Student: The target is the small subunit of nitrite reductase (NAD(P)H) from the Bacteroidota/Chlorobiota group.

Target sequence: MKSLTIDGKLFVSVCSTDSLIPEKGKKIKFDDDIDMEVSIFKIDNEYFCVSNICPHKHQPVIYKGIVKDCTVTCPAHGWTYDLKTGENTNKHQGIKQLKKYEIFEKDGDIYIEKPKLEIPKWRQ

Starting minibinder: NLYQMIRQILQQYGYSPEDFYEFYQQNYGQELNEELFDEIIEDEEDLEYYTTRFFRYVRRVRRLQ

All structures and binding effects here are computed and would need checking by experiment.

What happens when the binder takes Y to N at position 49 and V to R at position 61?

Tutor: Predicted affinity falls sharply. In the starting design, both residues sit in helix 4, with Y49 against the target's H58 and V61 against its P120 and R123. The variant has no reliable placement on the target, so its new contacts are unknown.

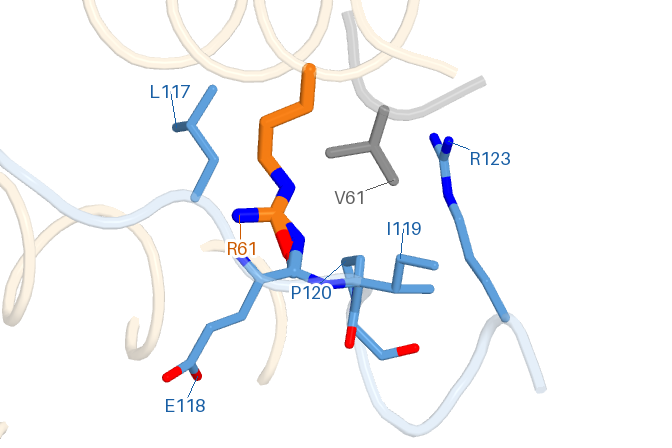
V to R at position 61 near target P120 and R123, with the old side chain gray, the new one orange and target residues blue. Throughout, dashed lines are the polar contacts of just the one model drawn; the discussion ignores those that don't recur across predictions.

Student: What about Y to K at position 49 with R to G at position 62?

Tutor: Again predicted affinity falls steeply, with no dependable pose. The binder gives up the ring beside target H58 and the side chain touching target R123. Glycine may also loosen helix 4.

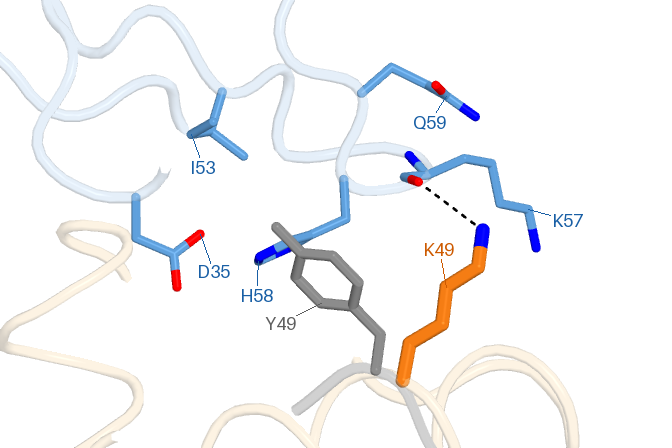
Y to K at position 49, near target D35, K57 and H58.

Student: And E to Y at position 42 with Y to G at position 49?

Tutor: Predicted affinity falls a long way. The binder's loop residue E42 only grazes target H56, W79 and K96, and the variant's position is uncertain. Losing Y49 is a recurring suspect, though never the only change.

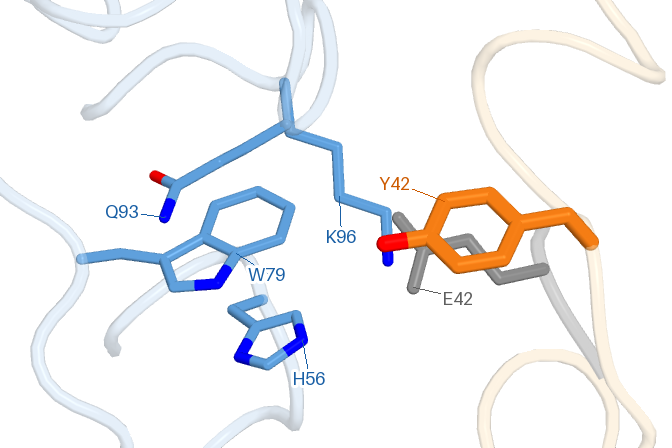
E to Y at position 42, near target H56, W79 and K96.

Student: Suppose we take E to L at position 22 and Y to L at position 49.

Tutor: There is a large fall in predicted affinity, and no trustworthy pose. E22, in binder helix 2, rests on target P120 and hydrogen-bonds to the backbone of K121. A leucine side chain cannot make that bond, nor offer target H58 a flat ring as Y49 does.

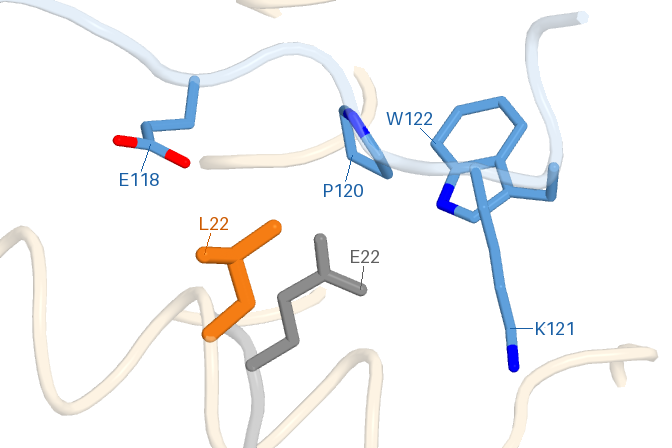
E to L at position 22, near target P120, K121 and W122.

Student: How do G to V at position 29 and D to L at position 46 fare?

Tutor: Predicted affinity falls heavily. The binder's G29 lies in a loop skimming target Q97 and K99, while D46, in helix 4, forms a salt bridge with target K96. No clear pose emerges, but leucine cannot keep that bridge, and valine may strain the loop.

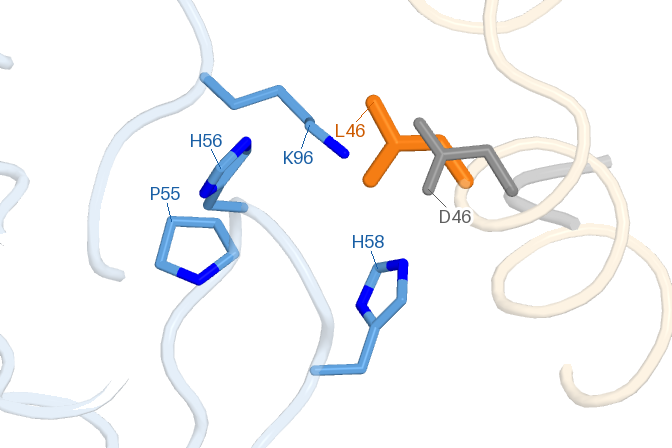
D to L at position 46, laid onto the earlier design's pose near target H58 and K96.

Student: What of D to P at position 19 and E to Q at position 39?

Tutor: Predicted affinity rises, and both changes carry forward in the new running best. In helix 2, P19 still lies against target W122, though D19's hydrogen bond to it is gone. In helix 3, Q39 touches target I95 as E39 did. The binder's Y57 loses contact with target P120. Removing charges beside these hydrophobic residues may help, but neither change can be credited alone.

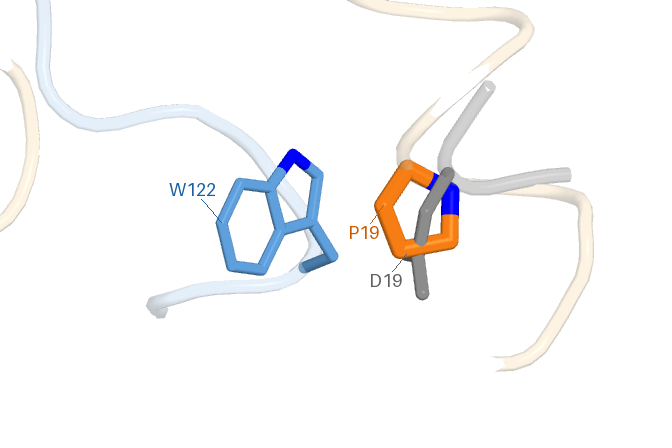
D to P at position 19, beside target W122.

Student: From there, what do Q to D at position 30 and E to R at position 45 do?

Tutor: Predicted affinity falls sharply, with no convincing placement. The binder's loop residue Q30 hydrogen-bonds to the backbone of target I95 and Q97; aspartate is shorter and lacks its donor group. In helix 4, E45 brushes target K57, which could repel an arginine.

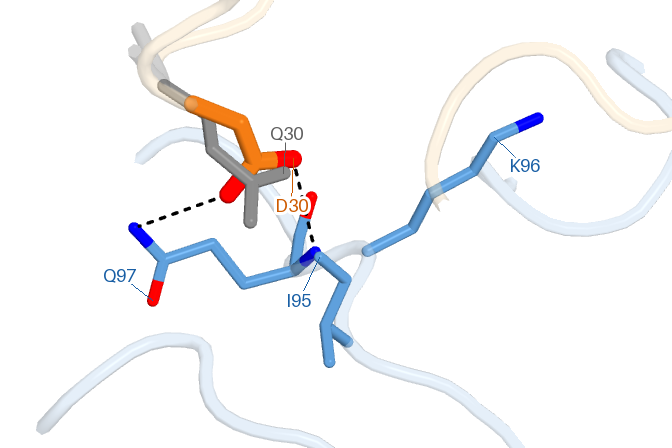
Q to D at position 30, near target I95, K96 and Q97.

Student: How about P to F at position 19 with Y to K at position 50?

Tutor: Predicted affinity falls. F19 reaches target P120 and R123 as well as W122, but the binder's Y15 loses W122. In helix 4, Y50 packs against and hydrogen-bonds to target H58, which K50 hardly reaches. Those losses may outweigh the larger ring's gains.

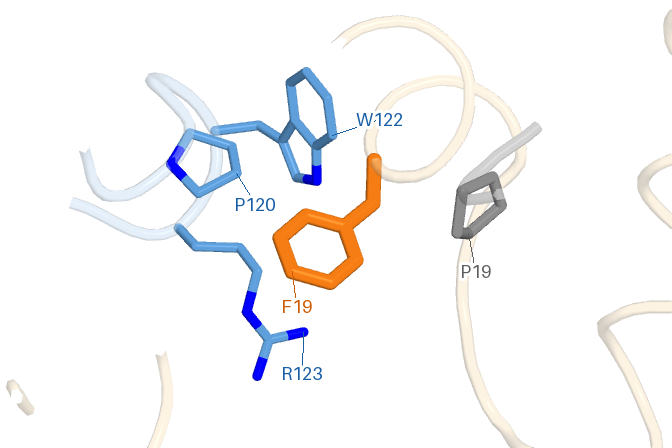
P to F at position 19, near target P120, W122 and R123.

Student: And P to F at position 19 with Y to V at position 24?

Tutor: This pair also makes predicted affinity fall. F19 touches target P120 and W122, while V24, in helix 2, loses the tyrosine's faint contact with target K96. Elsewhere, the binder's Q30 loses its bond to target I95, and V58 leaves W122, suggesting a shifted fit.

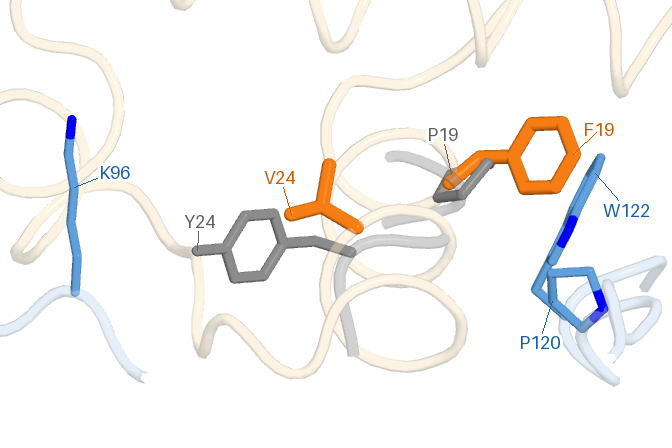
P to F at position 19 and Y to V at position 24, with target K96, P120 and W122.

Student: What follows from E to K at position 42 and D to Y at position 43?

Tutor: A steep fall in predicted affinity, without a credible pose. In the running best, this binder loop puts E42 against target K96 and D43 in a salt bridge with target K57. Removing two acids and adding a positive charge probably suits those lysines poorly.

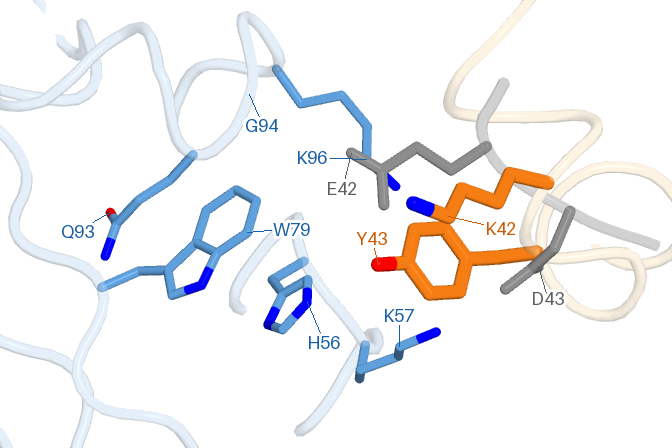
E to K at position 42 and D to Y at position 43, laid onto the earlier design's pose near target K57 and K96.

Student: What about M to R at position 5 and P to L at position 17?

Tutor: Predicted affinity rises sharply, and both changes join the running best. Neither position, in helices 1 and 2 respectively, steadily touches the target before or after. Elsewhere, the binder's I40 gains a backbone hydrogen bond to target K96, and E45 bonds to target H58 as D46 stops doing so. Q65 loses its packing on target R123. An effect through the binder's fold is plausible, but unproven.

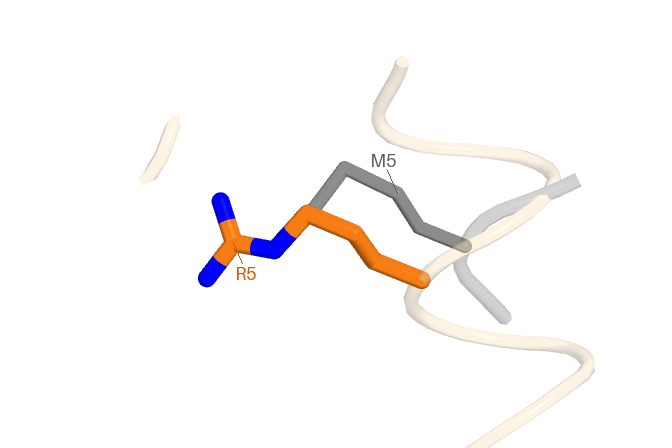
M to R at position 5, with no target residue close enough to draw.

Student: On that design, what do S to T at position 16 and L to N at position 36 give?

Tutor: Predicted affinity falls. The binder's loop position 16 has no lasting target contact either way. In helix 3, N36 packs against target I95, which L36 only grazes, so the contacts don't explain the decline.

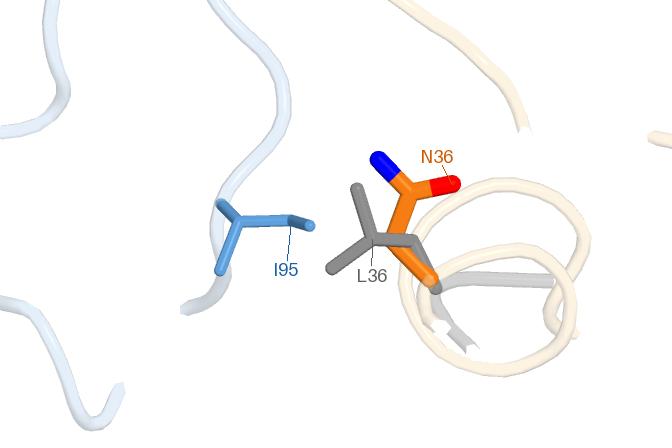
L to N at position 36, beside target I95.

Student: And P to Y at position 19 with D to E at position 46?

Tutor: The fall in predicted affinity is large. Y19 keeps the contact with target W122, and E46 keeps the salt bridge to target K96 while adding a hydrogen bond to H58. However, the binder's I40 loses its hold on target I95 and K96. The bigger side chains may displace helix 3.

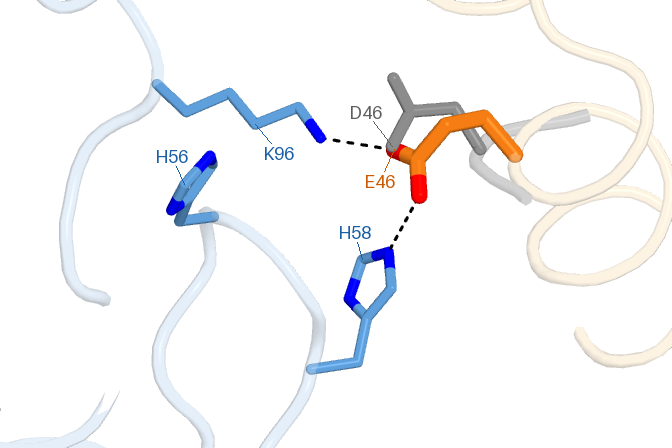
D to E at position 46, near target H56, H58 and K96.

Student: How does the binder take Q to W at position 30 and Y to Q at position 57?

Tutor: Predicted affinity falls far, and the pose becomes unreliable. Tryptophan may not fit where Q30 bonds to the target backbone. Glutamine removes the helix 4 ring that lies against target L117 and W122.

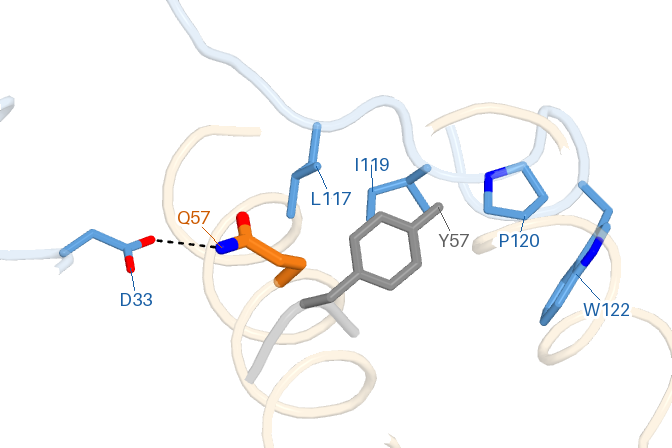
Y to Q at position 57, near target L117, P120 and W122.

Student: What about L to I at position 36 with Y to H at position 57?

Tutor: Here predicted affinity falls. The binder's I36 makes closer contact with target I95, and Y49 gains a hydrogen bond to target D35. But H57 keeps only target L117, losing W122. That hydrophobic patch may prefer the larger tyrosine ring.

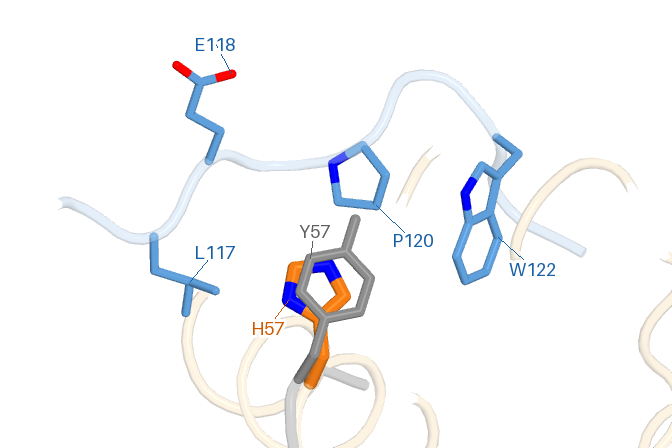
Y to H at position 57, near target L117 and W122.

Student: And Y to W at position 28 with Q to M at position 39?

Tutor: Predicted affinity falls markedly. In helix 2, W28 skims target Q97 and K99 just as Y28 does, and M39 keeps the contact with target I95. The contacts offer no explanation.

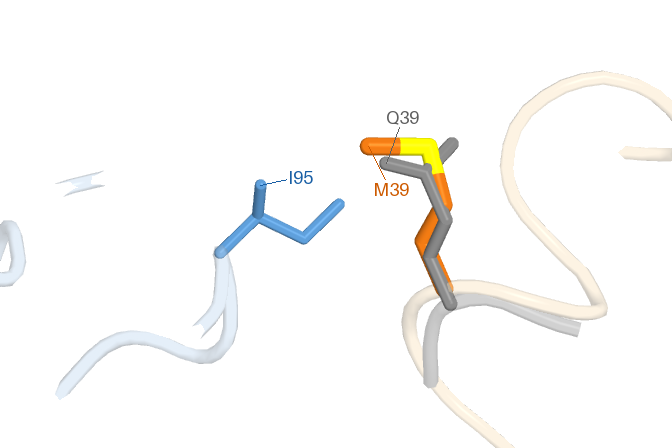
Q to M at position 39, beside target I95.

Student: What comes of Y to R at position 49 and V to R at position 61?

Tutor: Predicted affinity falls steeply. R49 stays against target H58 and adds a salt bridge to D35, but the binder's E45 and Y50 lose their hydrogen bonds to H58, while D46 gains one. V61 nestles among target L117, P120, W122 and R123, whereas R61 merely brushes Q124. That site seems to suit a compact hydrophobic residue.

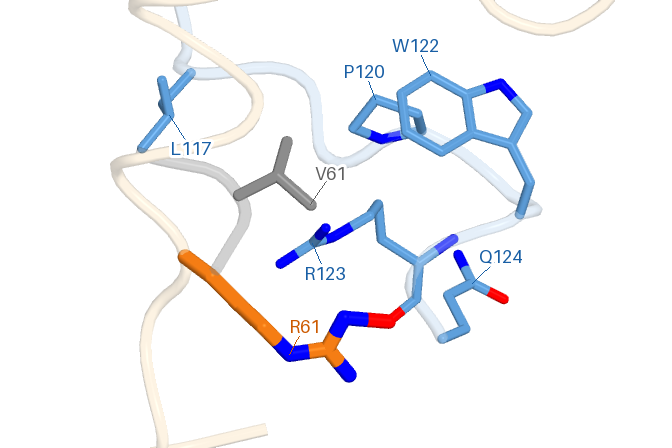
V to R at position 61, near target L117, P120, W122, R123 and Q124.

Student: How about Y to F at position 28 with Q to E at position 30?

Tutor: It brings a large fall in predicted affinity. F28 only grazes target K99. E30 keeps the packing on target K96 and Q97 and the bond to Q97's backbone, but loses the bond to I95, probably because glutamate lacks the amide's donor.

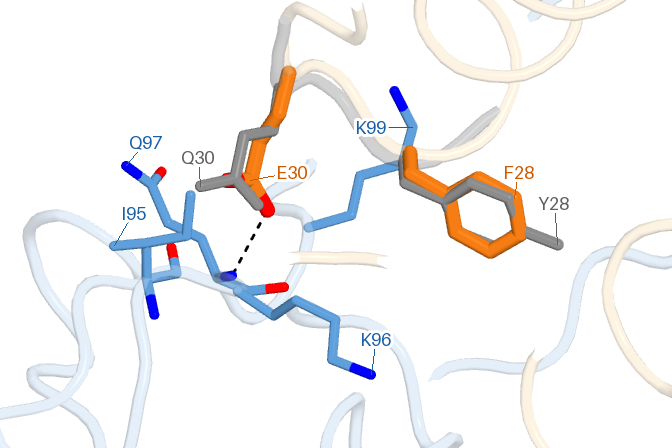
Q to E at position 30 and Y to F at position 28, near target I95, K96, Q97 and K99.

Student: Which design comes out best overall?

Tutor: The one with M to R at position 5, P to L at 17, D to P at 19 and E to Q at 39. Its predicted affinity is far above the start's, and its modelled interface is confident.

Final sequence: NLYQRIRQILQQYGYSLEPFYEFYQQNYGQELNEELFDQIIEDEEDLEYYTTRFFRYVRRVRRLQ

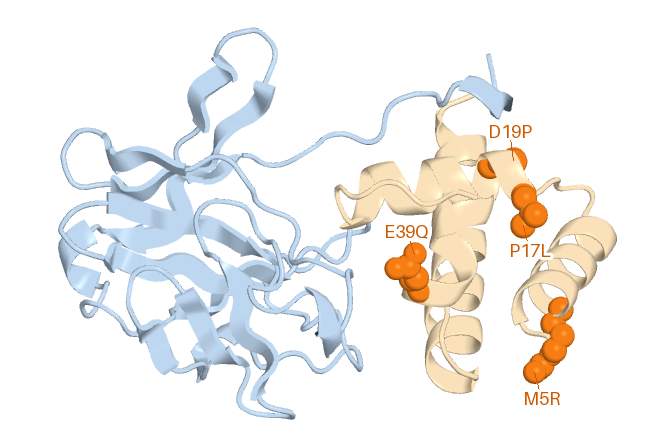
The final complex, with the target pale blue, the binder pale orange and side chains that differ from the start as orange spheres.

Student: So what does this target want from a binder?

Tutor: The predictions favor covering three patches, though every step pairs two changes, so individual preferences are inferred. For the target's stretch from L117 to R123, they favor compact P19, V58 and V61, aromatic Y15 and Y57, and E22 bonding to the backbone. Around target K57 and H58, they favor acidic D43 and E45 with the rings of Y49 and Y50. At target I95 to Q97, they favor the amides of Q30 and Q39, hydrophobic I40 and the short acid D46.

They argue against replacing Y49 or Q30, putting a large ring at position 19 or arginine at 61, and stripping acids from beside the target's lysines. Extra contacts alone do not ensure a higher predicted affinity, while changes away from the interface can raise it greatly.